# A Helical Minibinder Against an Enterococcus Dienelactone Hydrolase Domain

The target was a dienelactone hydrolase domain-containing protein from Enterococcus, and the starting design was a 64-residue minibinder.

Target sequence: MILISTAIVILHEIYGINDFMLDQIKYYEQRGFTVYCPNLLKRASFSYQEAEQAYEYYYAHYSEIKNFTFNYIEKISQLHETVYLLGFSVGGTLAWLCSDELECTGVIACYGSRIRDHLQIMPKFRTLLLFSQEPAFSIEKTVKSLEGKQNTTVRLFTAKHGFLDSYSANYHPETAKAAQQEIICFLNETFE

Starting design: MTLEEYREKKEEQIEILRAKVERAAEMIRRGDDPEAIRELLERIEVVEDTIYILSLLIEQEERR

In silico complex, binder last:
Amino acid sequence: MILISTAIVILHEIYGINDFMLDQIKYYEQRGFTVYCPNLLKRASFSYQEAEQAYEYYYAHYSEIKNFTFNYIEKISQLHETVYLLGFSVGGTLAWLCSDELECTGVIACYGSRIRDHLQIMPKFRTLLLFSQEPAFSIEKTVKSLEGKQNTTVRLFTAKHGFLDSYSANYHPETAKAAQQEIICFLNETFE
Amino acid sequence: MTLEEYREKKEEQIEILRAKVERAAEMIRRGDDPEAIRELLERIEVVEDTIYILSLLIEQEERR
Repeated sequence: MILISTAIVILHEIYGINDFMLDQIKYYEQRGFTVYCPNLLKRASFSYQEAEQAYEYYYAHYSEIKNFTFNYIEKISQLHETVYLLGFSVGGTLAWLCSDELECTGVIACYGSRIRDHLQIMPKFRTLLLFSQEPAFSIEKTVKSLEGKQNTTVRLFTAKHGFLDSYSANYHPETAKAAQQEIICFLNETFE
Repeated sequence: MTLEEYREKKEEQIEILRAKVERAAEMIRRGDDPEAIRELLERIEVVEDTIYILSLLIEQEERR
């Protein structure tokens, strides 16, 4: 049975399902979406003070996380006529990796810095990439490399990685509001 | 959504989970098609994830 409600599958950061993710779930549920947020870590979330441990855990399990994510999204797509992916940081990169292989309606990736390692991907469906400034590399080069990419819209914000997260030291309310507006506009556009 | 509504949804999902687990056990006992059993176990996993999220939402709301 295929549901007519629009689904959003949220792909979390290295920390797992924390208060930021729960706030995102509530935000989209209040707007009429059916929201899924699979626990990719298969364990309790890490705190922000545990960033090094979270990073090590995530990449030690990266193949399992990626395979589970692909299979999970495939199942949600069998349940819903319309499915969006919404990924943050490492979850944004996962959403990008799904954009040319899975049947979904559209992809939104927020500050997926490792998208720079996968520029060969040719998205099959509408894709919105929201980038922040990144201290370790030139985000401007990444943005330039993505110009003209099929189905892809790129936005670069003058803010730090994690600027959407009100629990992060990097939160920037004005930029977060602007980015959130881009996401809502993307979701409201007719996909035809 | 209110704390009460999250609790009601969680109870509904737990009942769905119980019914699916009972169905899976019966299918295994009967020797039903392994692919049909795997599909049901995968749906159980989605329900389990939903219950986990609802538990976290309830905890977050209780801290307010």

The binder laid its second helix across the target. At one end, binder E42 and V46 met target K75, Y36 and I76. Further along, binder Y52, I53, L56 and L57 covered a hydrophobic patch formed by target I17, L22 and I25. At the far end, binder Q60 and R63 engaged a charged cluster of target D19, D23 and K26.

All structures and effects of mutation described here were inferred by computation, and none was measured. Each design was compared with its parent sequence, the best obtained up to that point.

## 1. E42→Q/D49→N

Binder E42 rested against target K75, while binder D49 only grazed target P38, F68 and Y72. Predicted binding improved after the two mutations, and this design became the parent sequence.

Q42 added a hydrogen bond to target K75, and binder E39 formed a salt bridge with the same lysine. N49 settled against target P38 and hydrogen-bonded to the backbone of target C37 and N39. A neutral amide, which can donate hydrogen bonds, may suit that backbone better than a carboxylate, although neither mutation was tested alone.

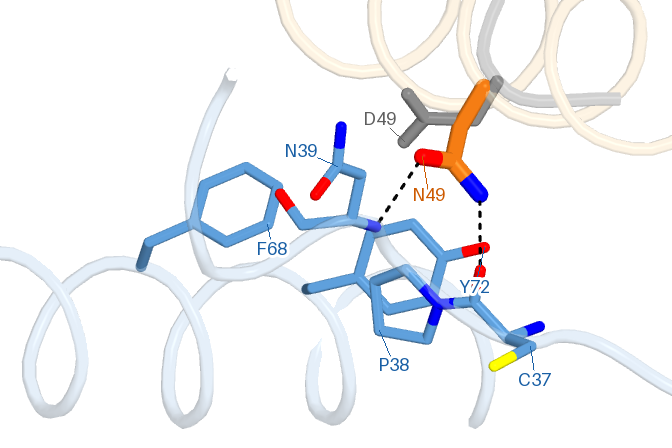
Binder D49→N beside target C37, P38, N39, F68 and Y72, with the old side chain gray, the new one orange and target residues blue. The close-ups each come from a single predicted structure, whose polar contacts are dashed; the text counts only contacts that most of the models share.

## 2. Y6→A/N49→F

Binder Y6, on the first helix, brushed target K26 and E29, and binder N49 bonded to the target backbone. According to the prediction, the variant bound far worse than the parent sequence.

It could not be placed on the target with confidence, so no new contacts could be assigned. A bulky ring with no hydrogen-bonding groups may have fitted poorly at position 49, but the loss of Y6 could also have contributed.

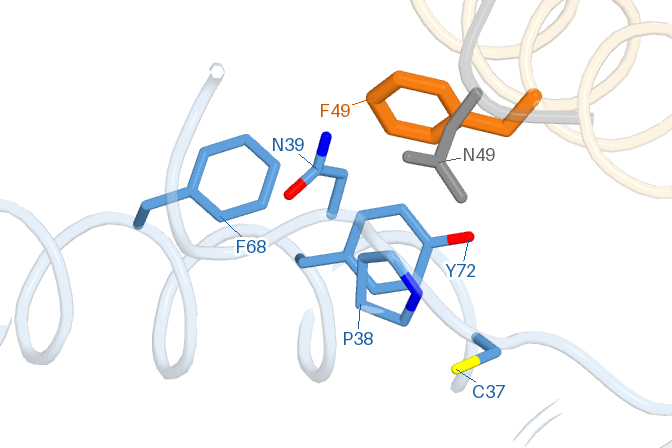
Binder N49→F with target C37, P38, N39, F68 and Y72.

## 3. E39→D/Y52→R

Binder E39 was paired with target K75, and binder Y52 lay against target I17 and N39. The variant was expected to bind about as tightly as the parent sequence, which was retained.

D39 kept the salt bridge. R52 left target I17, stayed against target N39 and hydrogen-bonded to the backbone of target R43. Elsewhere, the binder's own R43 reached target K75 and Q78, while binder N49 lost its bond to target C37. Gains and losses may have cancelled.

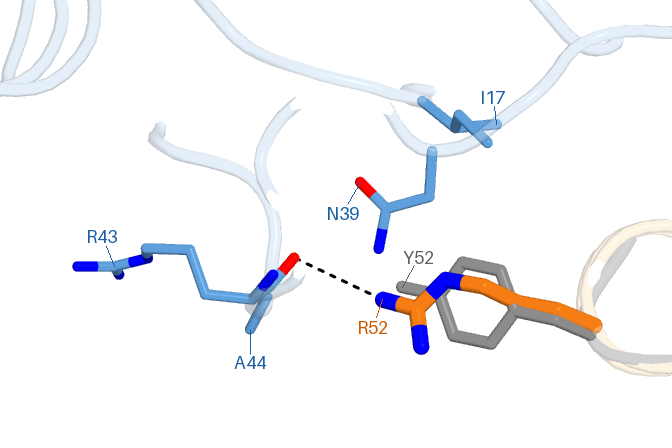
Binder Y52→R with target I17, N39, R43 and A44.

## 4. R43→Y

In the parent sequence, binder R43 made only glancing contact with target L79. Modelled binding improved after the mutation, and Y43 was carried forward.

The tyrosine lay against both K75 and L79 of the target. Leucine and the aliphatic stem of lysine together offer a nonpolar surface, which an uncharged, largely hydrophobic side chain probably covered better than arginine. Removing a positive charge near target K75 may also have helped.

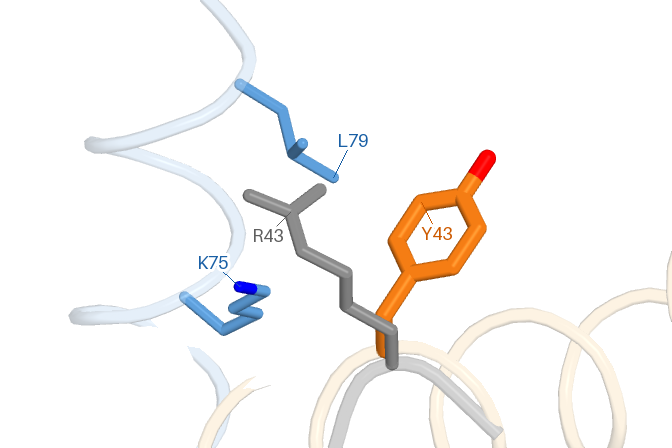
Binder R43→Y with target K75 and L79.

## 5. E45→V/V46→S

Binder E45 formed a salt bridge with target K42 and leaned on target F68, while binder V46 nestled among target Y36, Y72 and I76. The prediction had this variant binding worse than the parent sequence.

V45 scarcely reached target K42, S46 found no stable partner, and binder Y43 lost its hold on target K75 and L79. An ion pair and a hydrophobic contact had gone together, so either could have caused the decline.

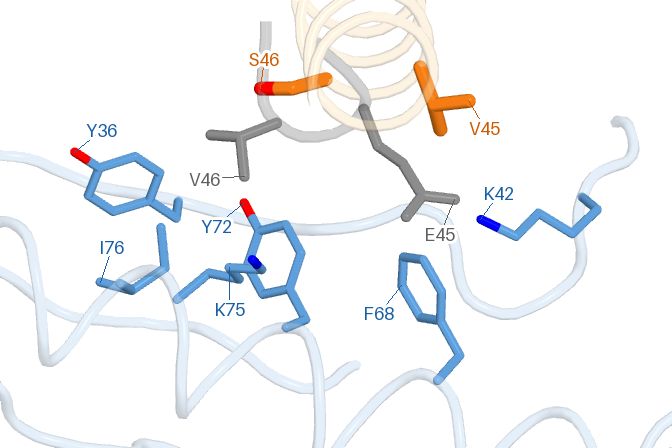
Binder E45→V/V46→S with target Y36, K42, F68, Y72, K75 and I76.

## 6. E39→S

In the current parent sequence, binder E39 met target K75 through a backbone hydrogen bond. The serine variant was expected to bind about as tightly, and it was not adopted.

S39 preserved that bond and added another to the same lysine. A backbone interaction depends little on the side chain, which may explain why the negative charge was dispensable.

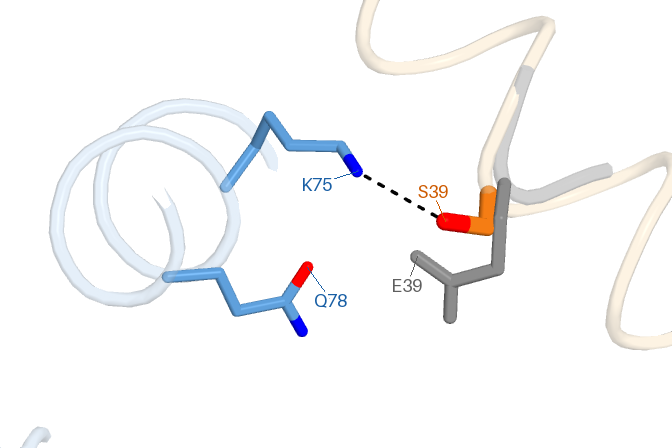
Binder E39→S with target K75 and Q78.

## 7. N49→K

Binder N49 sat against target P38 and bonded to the backbone of target C37 and N39. Predicted binding fell sharply after the mutation.

K49 lay against target F68 and Y72 instead. Binder Y52 gained a hydrogen bond to target N39, but binder Y43 lost contact with target K75, and the salt bridge between binder E45 and target K42 disappeared. A long, charged side chain was probably hard to accommodate here and may have unsettled its neighbors.

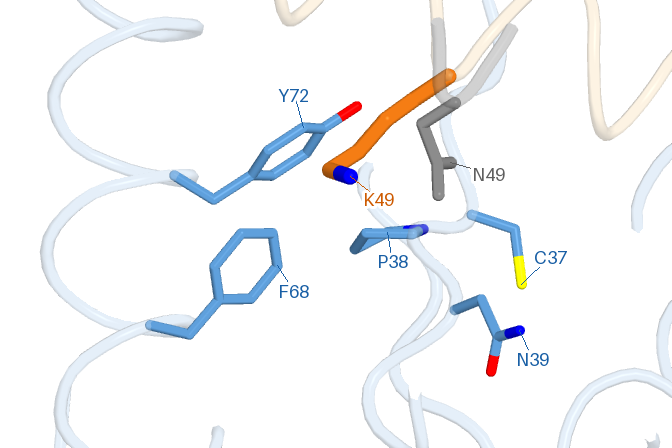
Binder N49→K with target C37, P38, N39, F68 and Y72.

## 8. N49→H

The same asparagine, with its bonds to the target backbone, was replaced by histidine. According to the prediction, the variant bound much as the parent sequence did, and N49 stayed.

H49 hydrogen-bonded to the backbone of target N39 and contacted target P38, F68 and Y72, although binder E45 lost its salt bridge. The imidazole ring, polar and often neutral, apparently made an adequate substitute for the amide.

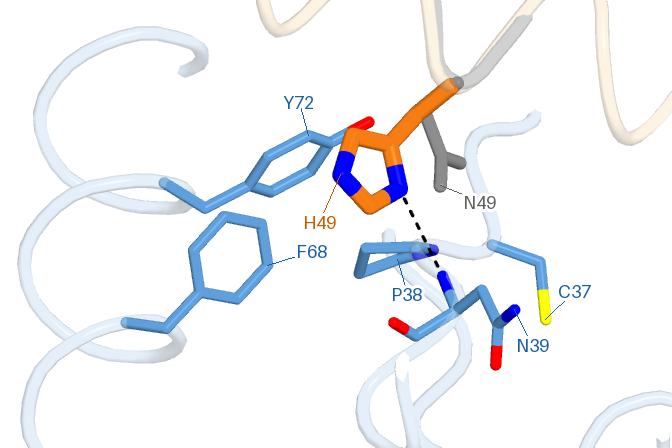
Binder N49→H with target C37, P38, N39, F68 and Y72.

## 9. E15→V/S55→G

Neither binder E15, on the first helix, nor binder S55, on the second, had a lasting contact with the target. The variant was expected to bind about as well as the parent sequence and was not kept.

The new residues likewise stayed out of the interface, which probably explains the indifference. Both have low helix propensity, so a cost to folding stability remained possible.

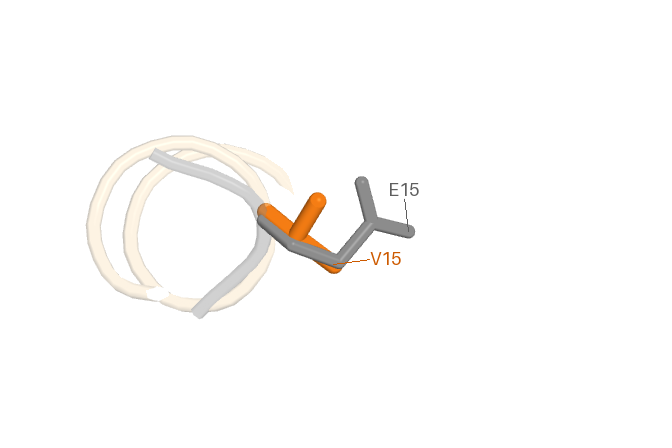
Binder E15→V, with no target residue close enough to be drawn.

## 10. N49→V

Valine replaced the binder asparagine that bonded to target C37 and N39 and rested on target P38. Modelled binding was greatly reduced.

V49 touched target P38 and Y72 but made no hydrogen bonds. Its branched, nonpolar side chain may have crowded the site, or shielded polar backbone groups from water without offering them a partner.

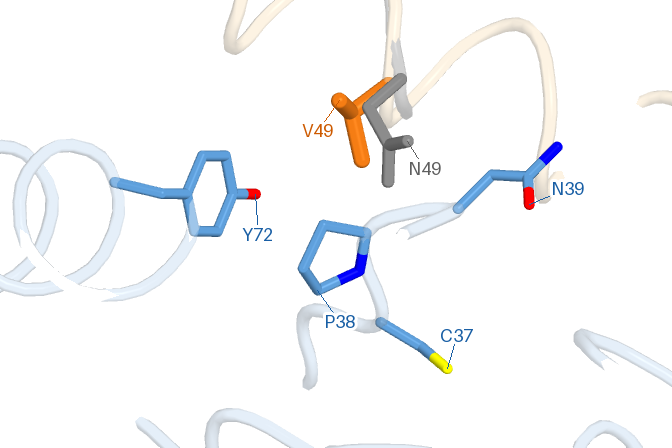
Binder N49→V with target C37, P38, N39 and Y72.

## 11. Y52→R/Q60→R

Binder Y52 covered target I17 and N39, while binder Q60 hydrogen-bonded to target D19, D23 and K26 and lay against L22. The prediction indicated weaker binding than for the parent sequence.

R52 again traded target I17 for the backbone of target R43, and binder N49 lost its bond to target C37 while gaining contact with Y72. R60 formed salt bridges with target D19 and D23 but brought positive charge close to K26. Since Y52→R had been tolerated in design 3, that repulsion was a plausible cause, although Q60→R was never isolated.

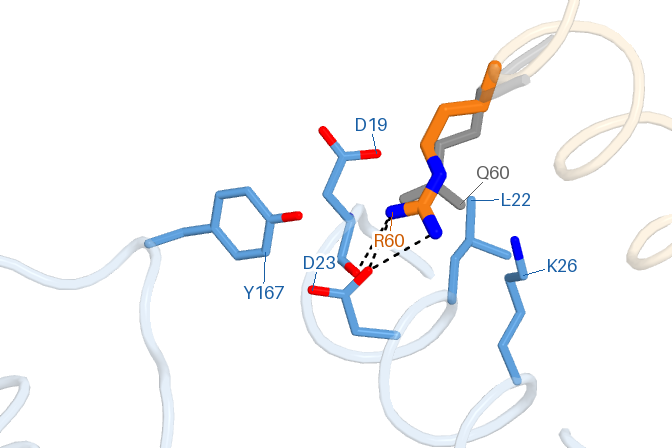
Binder Q60→R with target D19, L22, D23, K26 and Y167.

## 12. Y43→L

Binder Y43 rested on target K75 and L79. The leucine variant was expected to bind about equally well, and the tyrosine was retained.

L43 reached both target residues. This suggested that the position needed hydrophobic coverage, with no special requirement for an aromatic ring or a hydroxyl.

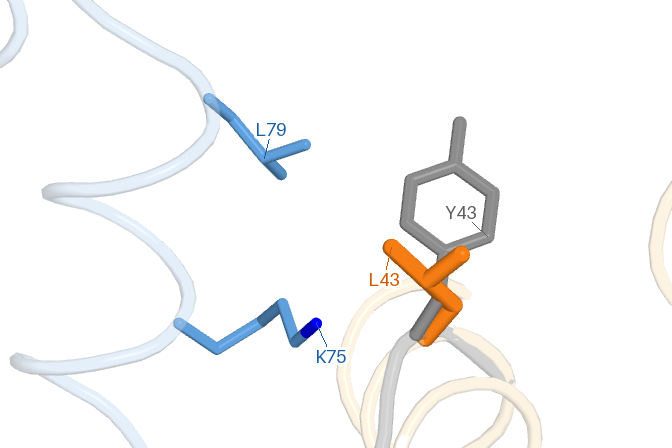
Binder Y43→L with target K75 and L79.

## 13. E39→Q/L56→I

Binder E39 made its backbone bond to target K75, and binder L56 lay over target I17 and L22. Predicted binding declined after the mutations.

Q39 added a hydrogen bond to target K75, and I56 kept the leucine's partners. However, binder Y43 parted from target K75 and binder Q60 from target D23, while binder N49 picked up target Y72. Position 39 had tolerated other residues, so the branching of isoleucine near the backbone may have shifted the helix, but the two effects could not be separated.

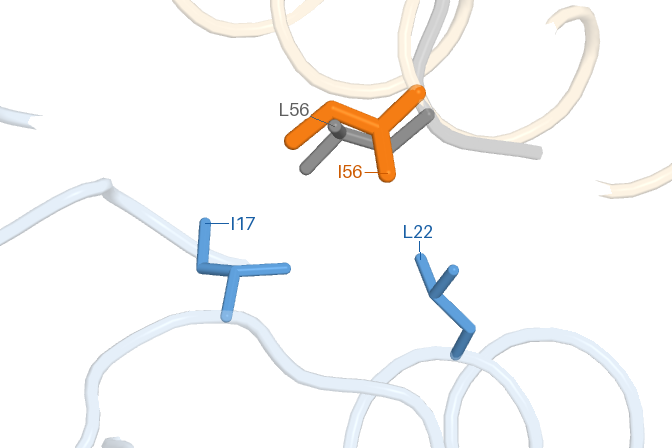
Binder L56→I with target I17 and L22.

## 14. M1→K

Binder M1, at the amino terminus, just skimmed target E29. According to the prediction, the variant bound no differently from the parent sequence, and it was not adopted.

K1 made no persistent contact despite the opposite charge on target E29. The terminus was probably too peripheral to sustain an ion pair.

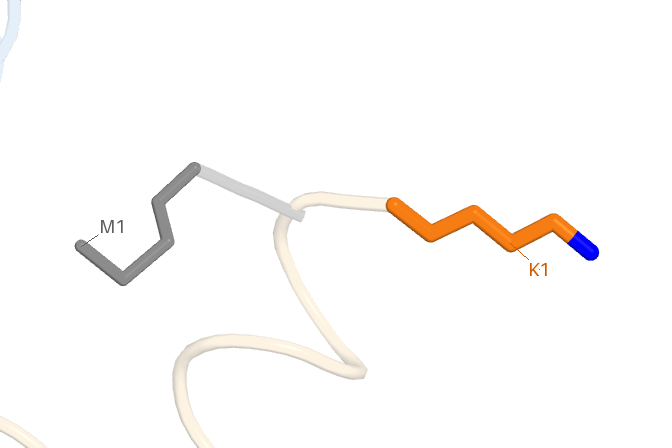
Binder M1→K, with the old binder laid onto the new pose and no target residue close enough to be drawn.

## 15. N49→G

Glycine removed the binder side chain that engaged target C37, P38 and N39. The variant was expected to bind about as tightly as the parent sequence, which remained in place.

G49 had no stable contact with the target, so the asparagine's hydrogen bonds appeared dispensable. The large losses with lysine and valine therefore more likely reflected the presence of an ill-suited side chain than the absence of those bonds.

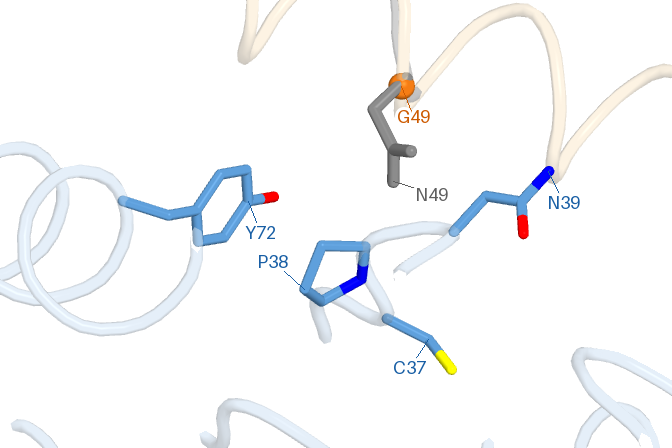
Binder N49→G with target C37, P38, N39 and Y72.

## 16. L57→F

Binder L57 lay against target L22 and K26. Computed binding was reduced after the mutation.

F57 kept both partners and also reached target I25, but binder Q60 lost its hydrogen bond to target D23, and binder E61 its salt bridge with target K26. The larger ring may have gained nonpolar contact at the expense of the adjoining polar network.

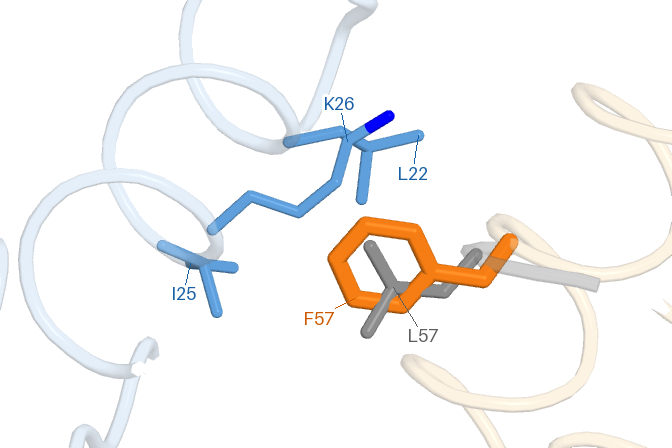
Binder L57→F with target L22, I25 and K26.

## What the target wants from a binder

The best sequence was design 4, carrying E42→Q/R43→Y/D49→N. It had a confidently modelled interface and was predicted to bind far better than the starting design.

Final design: MTLEEYREKKEEQIEILRAKVERAAEMIRRGDDPEAIRELLQYIEVVENTIYILSLLIEQEERR

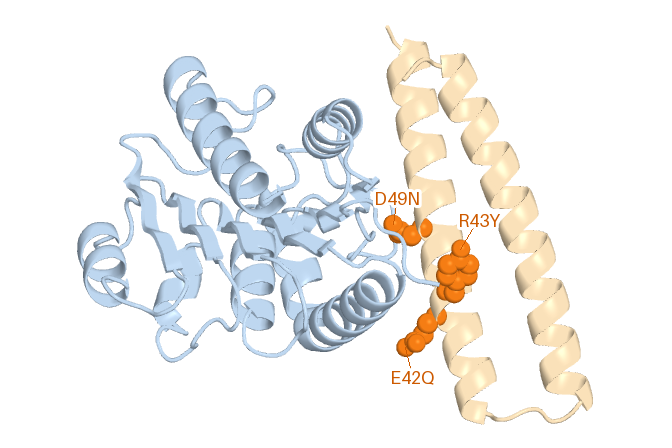
The final complex, with the target pale blue, the binder pale orange and the side chains that differ from the start as orange spheres.

The predictions favored a helix with well-fitted hydrophobic side chains: tyrosine or leucine at binder position 43 over target K75 and L79, V46 among target Y36, Y72 and I76, and Y52, I53, L56 and L57 across the patch around target I17, L22 and I25. Binder I53 was never varied, so its role rested on contacts alone.

The favored design also paired binder Q42 with target K75, binder E45 with target K42, and binder Q60, E61 and R63 with the cluster of target D19, D23 and K26. Binder position 49, facing the backbone from target C37 to N39, was predicted to accept asparagine, histidine or glycine. Binder positions 1, 15, 39 and 55 appeared permissive.

The predictions argued most clearly against lysine or valine at binder position 49 and phenylalanine at 57. Paired mutations gave less certain warnings against phenylalanine at 49, isoleucine at 56, arginine at 60, and giving up E45 and V46 together.